# Substitutions in a nanobody designed against a bacterial SGNH esterase domain protein

The target was a bacterial SGNH hydrolase-type esterase domain-containing protein.

Target sequence: MPRASRTATKAEETEQAVNSTAETEKPQETANTNATEERFIYIGPTTNTGLVENTIFTGNRETVEKYLEPTIEKLPQVRLLIVATESLAVCKPKVKTAGTLLNKYYNDVLSLMRKPKED

Starting nanobody, numbered sequentially along the chain: QWQLVESGGGLVQAGGSLRLSCTASGFSIINSQMGWYRQTAGNEREWVALIDTGGRTRYADSVKGRFTISRDNAKNTVYLQMNSLKPEDTAVYYCTASFRPGGLDLLVGYWGQGTPVTVSS

Predicted structure:
Amino acid sequence: MPRASRTATKAEETEQAVNSTAETEKPQETANTNATEERFIYIGPTTNTGLVENTIFTGNRETVEKYLEPTIEKLPQVRLLIVATESLAVCKPKVKTAGTLLNKYYNDVLSLMRKPKED
Amino acid sequence: QWQLVESGGGLVQAGGSLRLSCTASGFSIINSQMGWYRQTAGNEREWVALIDTGGRTRYADSVKGRFTISRDNAKNTVYLQMNSLKPEDTAVYYCTASFRPGGLDLLVGYWGQGTPVTVSS
């Protein structure tokens, strides 16, 4: 079986580098107070590959896409529905508005999930 | 399917109490940090509380001493006990779950759909 569990230790060290200001009152994952961390949100429909609507990713876009590679291979428009959290207020209404590209991508993902192989 | 479902929101008088629940389905919360955020119209989401996998809790200054986060891993549920509620606590409250996938420098976080809380005088 895979032995990837050891890498969680490294990720935790990265988070602890920021805890010098934490007097146990502020979480390491609070909203973007550090300019170097990027945050993204998935605004598409929950997929049959386990990607849930409104999932938040903290990291860089390349790493997000690597994590989601299997999903993007099956549902390519998912990539276009991952937006910076700073853009959420602009993008979220567009997902619900007919005629916008984001609405089209949302519906494309739904359509692809209705194919016969979804089980 | 993975989802977080909040419940327990509603209308409550100032000074009152409310307990929010958040039940995960499709995954176990035992390996996730759980938390609560809230959002008022036109504003960014504000962090409220966090409970890590070991049970350590942290709170925003605005709610410290009034709110208590807890987790029941056996019921796959996280709670937010809100006491001494004030009108400024009025918001949509969102449950969150987050974890770090092995081998990646990435934090993956899930949100519920939110449960509205209105505190009136």
């Amino acid at each position: 079986m895979p032995r990837a569990s050891r890498t969680a230790t490294k990720a935790e060290e990265t988070e602890q580098a920021v805890n010098s200001t934490a007097e146990t009152e502020k979480p390491q994952e609070t909203a973007n107070t550090n300019a170097t961390e990027e945050r993204f949100i998935y605004i598409g429909p929950t997929t049959n590959t386990g990607l849930v609507e409104n999932t938040i990713f903290t990291g860089n876009r390349e790493t997000v896409e690597k994590y989601l590679e299997p999903t993007i291979e099956k549902l390519p428009q998912v990539r276009l529905l991952i937006v910076a959290t700073e853009s959420l207020a602009v993008c979220k209404p567009k997902v619900k508005t007919a005629g916008t590209l984001l609405n089209k991508y949302y519906n494309d993902v739904l359509s692809l999930m209705r194919k016969p192989k979804e089980d | 399917q993975w989802q977080l479902v909040e419940s327990g929101g509603g209308l409550v008088q100032a000074g009152g109490s409310l307990r929010l629940s958040c039940t995960a389905s499709g995954f176990s919360i035992i390996n996730s940090q759980m938390g609560w955020y809230r959002q008022t119209a036109g504003n960014e989401r504000e962090w409220v509380a966090l409970i890590d996998t070991g049970g350590r809790t942290r709170y925003a200054d605005s709610v410290k001493g009034r709110f208590t986060i807890s987790r029941d891993n056996a019921k796959n549920t996280v709670y937010l006990q809100m006491n001494s509620l004030k009108p400024e606590d009025t918001a949509v409250y969102y449950c969150t779950a987050s974890f770090r996938p092995g081998g990646l420098d990435l934090l993956v976080g899930y949100w519920g759909q939110g449960t509205p809380v209105t505190v009136s005088s």

Nothing here was measured: all structures and effects on binding are computational predictions.

Step 1. The S98N/V108F mutant was predicted to bind the target far less avidly than the starting design, which remained the running best. Both positions lay in the binder's CDR3, where Ser98 had only grazed target Glu29 and Val108 had rested against target Phe57 and Tyr67. The mutant could not be placed on the target with confidence. A phenyl ring may have been too bulky for the space beside those aromatic residues, but its effect could not be separated from that of Asn98.

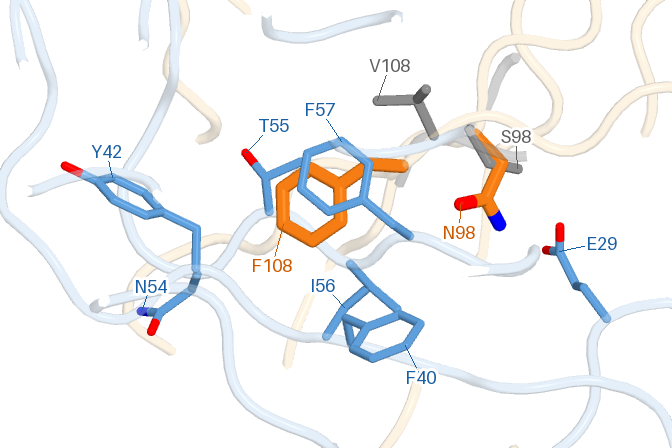
V108F and S98N are shown with target residues including Glu29, Thr55 and Phe57, with old side chains in gray, new ones in orange and target residues in blue. In every panel, a dashed line is a polar contact in that particular model; the text counts only contacts that most of the models share.

Step 2. With L50F and L104D, predicted binding went down. Binder Leu50, in CDR2, had made no consistent contact, whereas Leu104, in CDR3, had lain along a target helix at Thr63, Lys66 and Tyr67. No reliable binding mode emerged for the variant. The aspartate was the likelier culprit, since it put a short, charged group where a nonpolar one had covered the helix, although Phe50 may also have contributed.

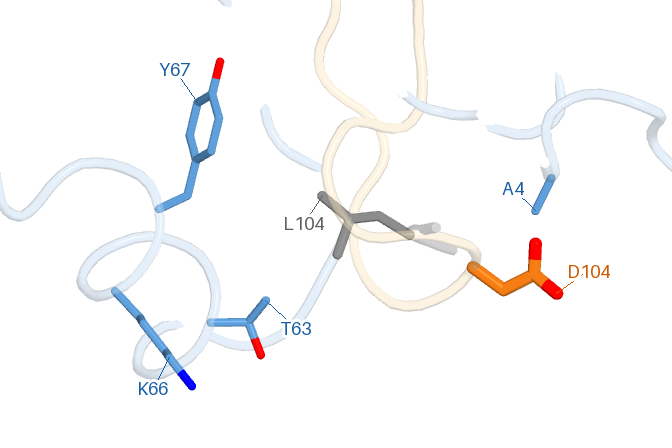
L104D is shown with target Thr63, Lys66 and Tyr67.

Step 3. According to the prediction, R100M made the binder much worse at holding the target. Arg100, in CDR3, had no regular partner on the target, yet with methionine there the geometry of the complex became uncertain. The contacts did not explain this result.

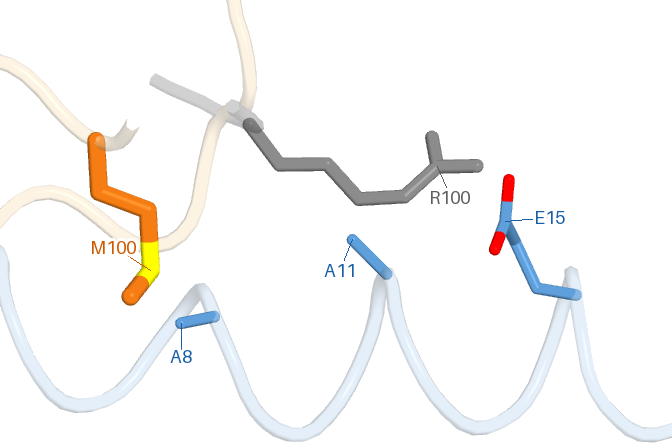
R100M is shown with target Ala8, Ala11 and Glu15.

Step 4. The D105W mutant was expected to bind far less avidly than the running best. Binder Asp105 had only brushed target Thr58, Gly59 and Thr63, and the tryptophan variant found no convincing position on the target. Because this residue sat between Leu104 and Leu106, which both leaned on the target helix, a large indole may have disturbed the loop that presented them.

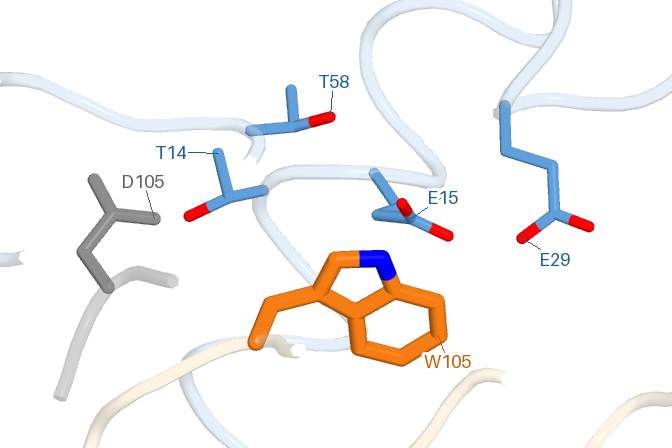
D105W is shown with target Thr14, Glu15, Glu29 and Thr58.

Step 5. With L106E, computed binding fell sharply. Binder Leu106 had nestled between Phe57 on a target strand and Thr63, Val64 and Tyr67 on the helix. With glutamate, the model no longer gave a trustworthy complex. The probable reason was the cost of stripping water from a carboxylate to bury it in a largely nonpolar recess.

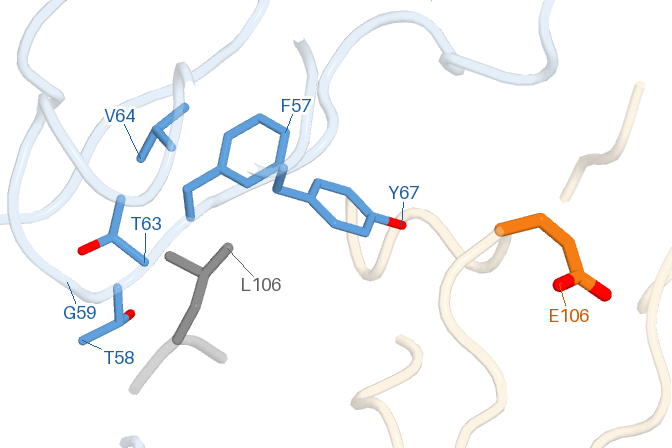
L106E is shown with target Phe57, Thr63, Val64 and Tyr67.

Step 6. In the prediction, F99R left the binder much less able to hold the target. Phe99, in CDR3, had made only glancing contact with target Tyr67, and the arginine variant could not be positioned reliably. So light a contact hardly accounted for the size of the loss, and the ring may also have helped to shape the loop. The starting design was still the running best.

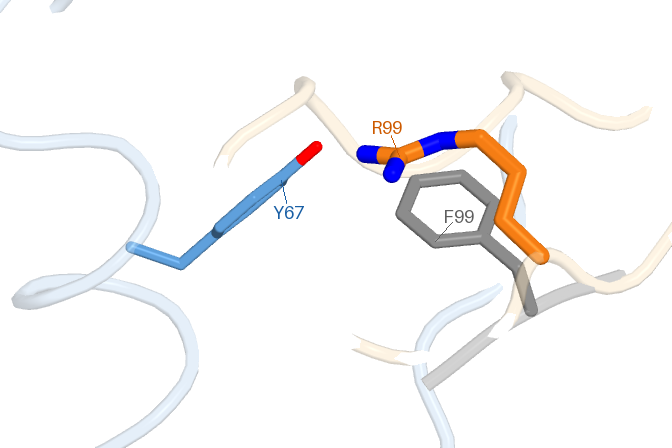
F99R is shown with target Tyr67.

Step 7. The G102R/G109Q mutant was predicted to bind far more avidly than the running best, and both substitutions were carried forward. Binder position 102 had no lasting contact as either glycine or arginine, while Gln109 kept the main-chain hydrogen bond that Gly109 had made with target Ile56. The binder settled somewhat differently on the target, but no new contact at either position explained the gain. Replacing glycines may have stiffened CDR3, and glutamine is better suited than glycine to pairing with a strand. Neither substitution was tested alone, so the credit belonged to the pair.

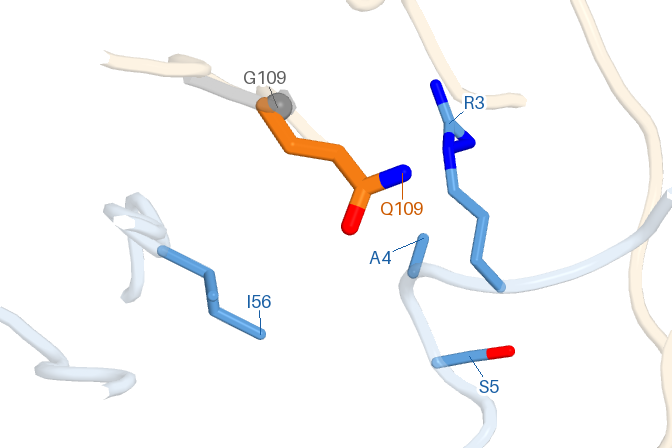
G109Q is shown with target Arg3, Ala4, Ser5 and Ile56.

Step 8. With L107V, predicted binding went up, and this variant became the running best. Binder Leu107 had both hydrogen-bonded to the backbone of target Thr58 and packed against that residue. Valine kept the backbone bond and gave up the packing as the binder shifted, so that packing appeared dispensable. A compact, beta-branched side chain favors an extended backbone and may have steadied this stretch against the target strand.

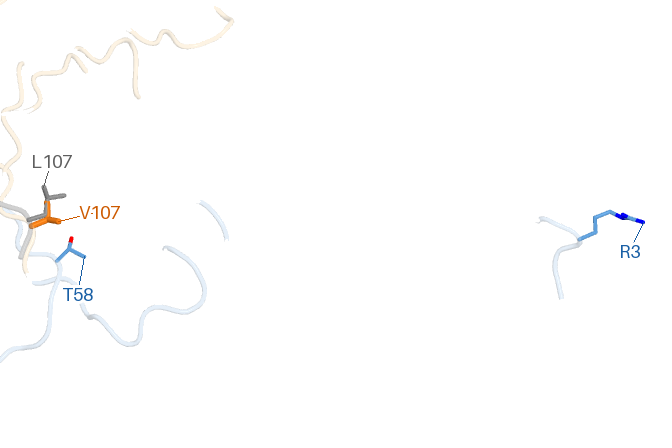
L107V is shown with target Arg3 and Thr58.

Step 9. According to the prediction, R58S with L104Q made the binder worse at holding the target. Binder position 58, in CDR2, made no sustained contact before or after. In the altered pose, Gln104 still met target Tyr67 but had lost the leucine's contacts with Thr63 and Lys66. Poorer coverage of the helix by a polar side chain was a reasonable explanation, though an indirect effect of Ser58 could not be excluded.

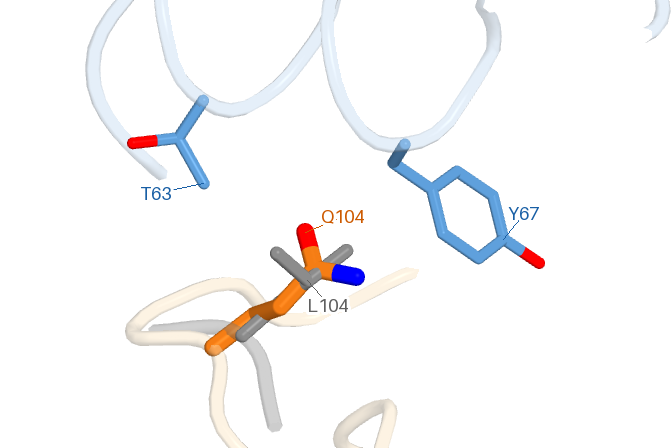
L104Q is shown with target Thr63 and Tyr67.

Step 10. The F99Y/V108L mutant was expected to bind less avidly than the running best. In the running best, binder Phe99 packed against target Tyr67, a contact that tyrosine did not maintain. Leu108 kept the valine's contacts with target Phe57 and Tyr67 and also reached Thr55, with the binder moving on its site. Either the lost ring contact or the extra bulk at 108 could have been responsible.

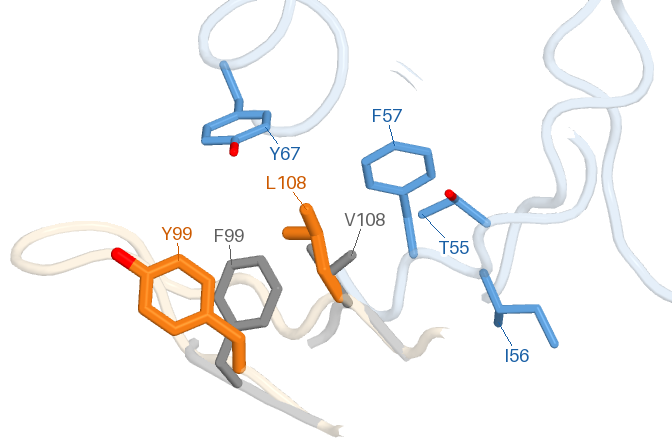
V108L and F99Y are shown with target Thr55, Ile56, Phe57 and Tyr67.

Step 11. With F99R and V107L, modelled binding declined. The pose changed, and binder Arg99 formed a hydrogen bond to target Tyr67 in place of the aromatic packing. Leu107 retained the backbone bond to target Thr58 and packed against it once more. Each substitution had a reason to be suspect: leucine had been inferior to valine in step 8, and Arg99 alone had been costly in the starting design. The added hydrogen bond did not make up the difference.

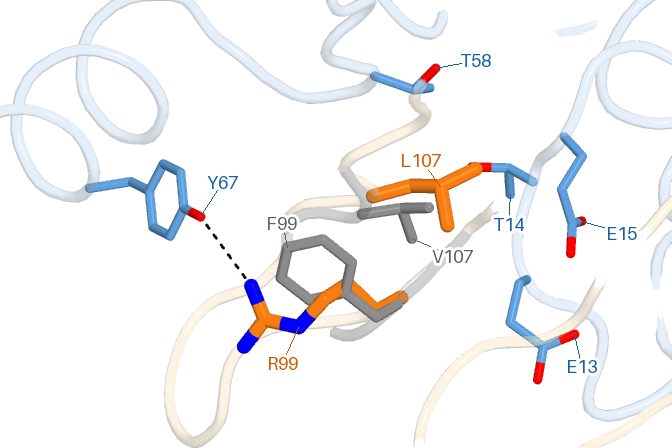
V107L and F99R are shown with target residues including Thr58 and Tyr67.

Step 12. By the prediction, V107Y weakened the binder's hold on the target. The main-chain hydrogen bond to target Thr58 survived a change in pose, but the large ring gained no contact of its own. Valine had now outperformed both leucine and tyrosine, which suggested that this position served mainly through its backbone and was best left with a small, branched side chain.

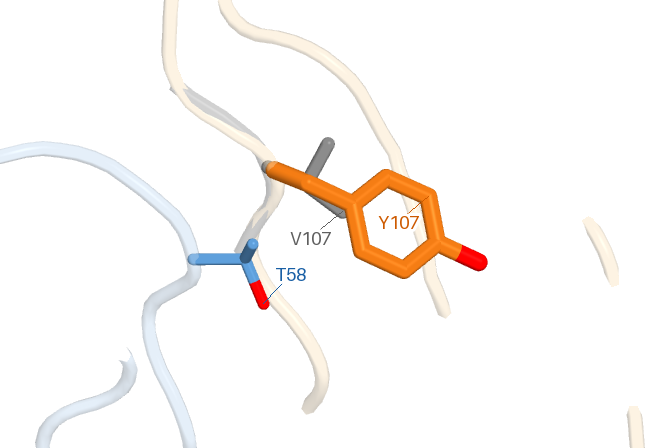
V107Y is shown with target Thr58.

Step 13. The L106H/Q109I mutant was predicted to bind far less avidly than the running best. Binder Leu106 had occupied the recess formed by target Phe57, Thr63, Val64 and Tyr67, and Gln109 had paired with the backbone of target Ile56. The variant's placement was too uncertain for contacts to be assigned. A polar imidazole in that recess was the more plausible cause, given the result with glutamate in step 5, but the effect of Ile109 was not isolated.

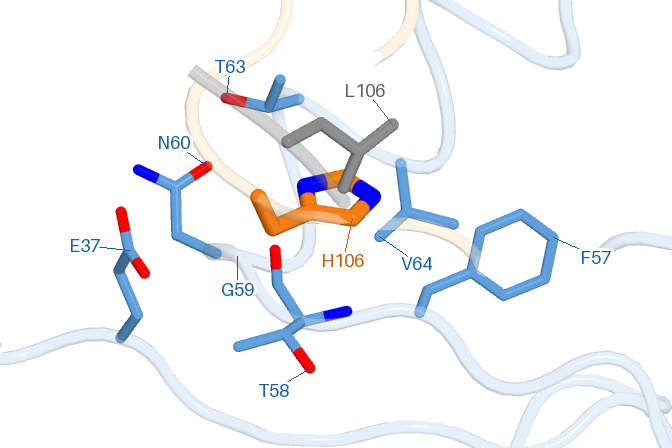
L106H is shown with target residues including Phe57, Thr63 and Val64.

Step 14. With L104V, computed binding went down. The binder's leucine had spanned target Thr63, Lys66 and Tyr67, whereas valine, in a shifted complex, merely skimmed Thr63. Since both side chains are nonpolar, this single substitution suggested that position 104 needed length as well, to reach across the face of the helix.

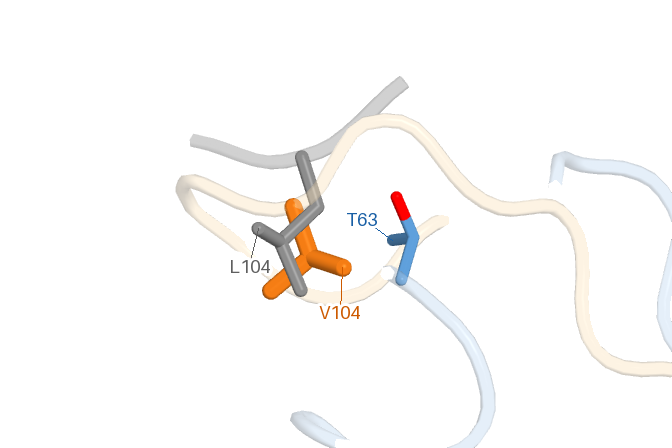
L104V is shown with target Thr63.

Step 15. According to the prediction, V108L on its own made the binder worse at holding the target. As in step 10, Leu108 touched target Thr55 in addition to Phe57 and Tyr67, and the binder was displaced. The leucine was therefore sufficient for a loss despite its wider contact. It may have pushed CDR3 out of its preferred fit, or lacked valine's preference for an extended backbone.

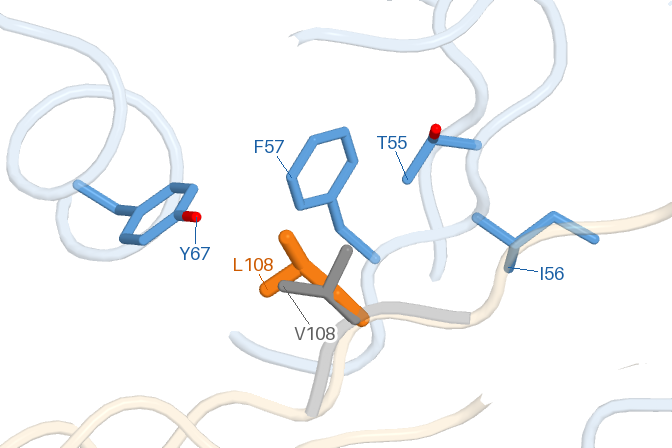
V108L is shown with target Thr55, Ile56, Phe57 and Tyr67.

Step 16. The V108T mutant was expected to bind much less avidly than the running best. Binder Thr108 stayed against target Phe57 but lost Tyr67 as the complex rearranged. Threonine has nearly the shape of valine, with a hydroxyl in place of one methyl, so the result pointed to polarity as the problem. This aromatic patch seemed to tolerate a hydroxyl even less than it did the extra carbon of leucine.

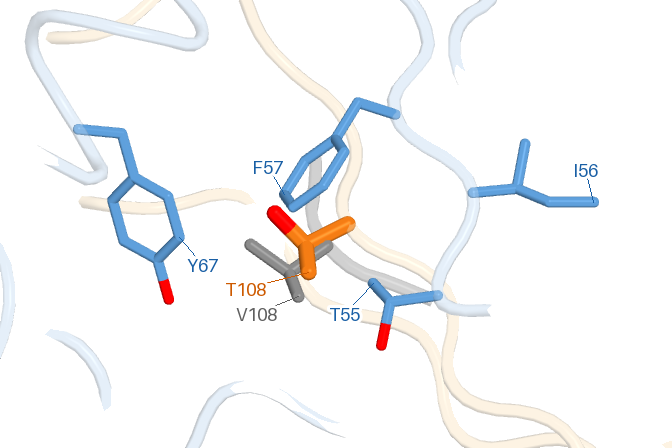
V108T is shown with target Thr55, Ile56, Phe57 and Tyr67.

Step 17. With F99L and V108L, predicted binding dropped, and the running best was retained. In the shifted pose, binder Leu99 did not sustain the phenylalanine's contact with target Tyr67, while Leu108 lay against target Phe57 and Tyr67. V108L had already been unfavorable alone, so the cost of Leu99 remained unclear, although, like tyrosine and arginine, it failed to reproduce the ring's packing.

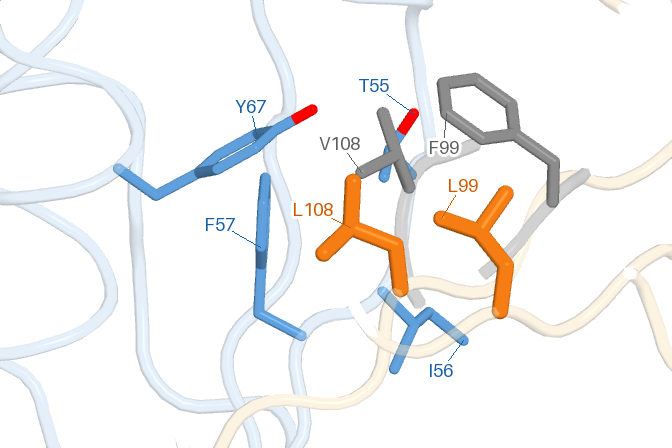
V108L and F99L are shown with target Thr55, Ile56, Phe57 and Tyr67.

The best design overall was that of step 8, carrying G102R, L107V and G109Q. It was predicted to bind far better than the starting nanobody, and its interface was modelled with moderate confidence.

Final sequence: QWQLVESGGGLVQAGGSLRLSCTASGFSIINSQMGWYRQTAGNEREWVALIDTGGRTRYADSVKGRFTISRDNAKNTVYLQMNSLKPEDTAVYYCTASFRPRGLDLVVQYWGQGTPVTVSS

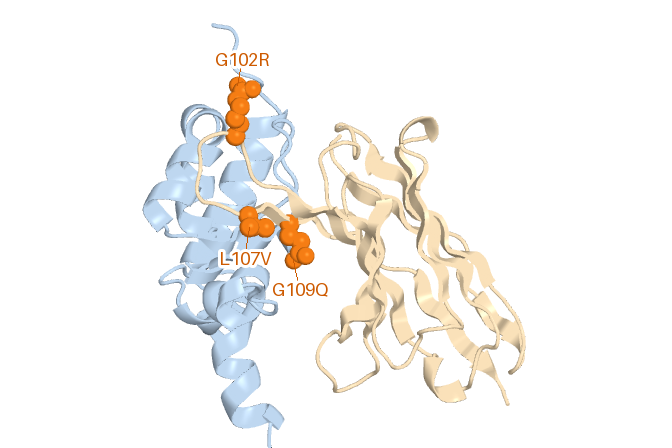
The whole final complex is shown with the target in pale blue, the binder in pale orange and the side chains that differ from the start as orange spheres.

The predictions favored a binder whose CDR3 paired with the target strand and laid nonpolar side chains against the neighboring helix. The pairing ran from the backbones of binder Val107 and Gln109 to target Thr58 and Ile56, respectively. Valine was preferred to larger residues at 107, and Arg102 with Gln109 was preferred to the two glycines. Alongside, binder Tyr110 lay against target Val52 and Thr55, Trp111 against Ile56, Trp2 against Gly50 and Pro101 against Tyr67, though none of these was varied.

For the packing around target Phe57 and Tyr67, the predictions favored leucine at binder position 106 to fill the recess, leucine at 104 to span the helix, the small nonpolar valine at 108 and phenylalanine at 99. They disfavored charged or polar replacements in this cluster, a shorter side chain at 104 and a larger one at 108. They also favored Arg100 over methionine and Asp105 over tryptophan, even though binder Arg100 had no steady partner and Asp105 ended up near the like charge of target Glu37.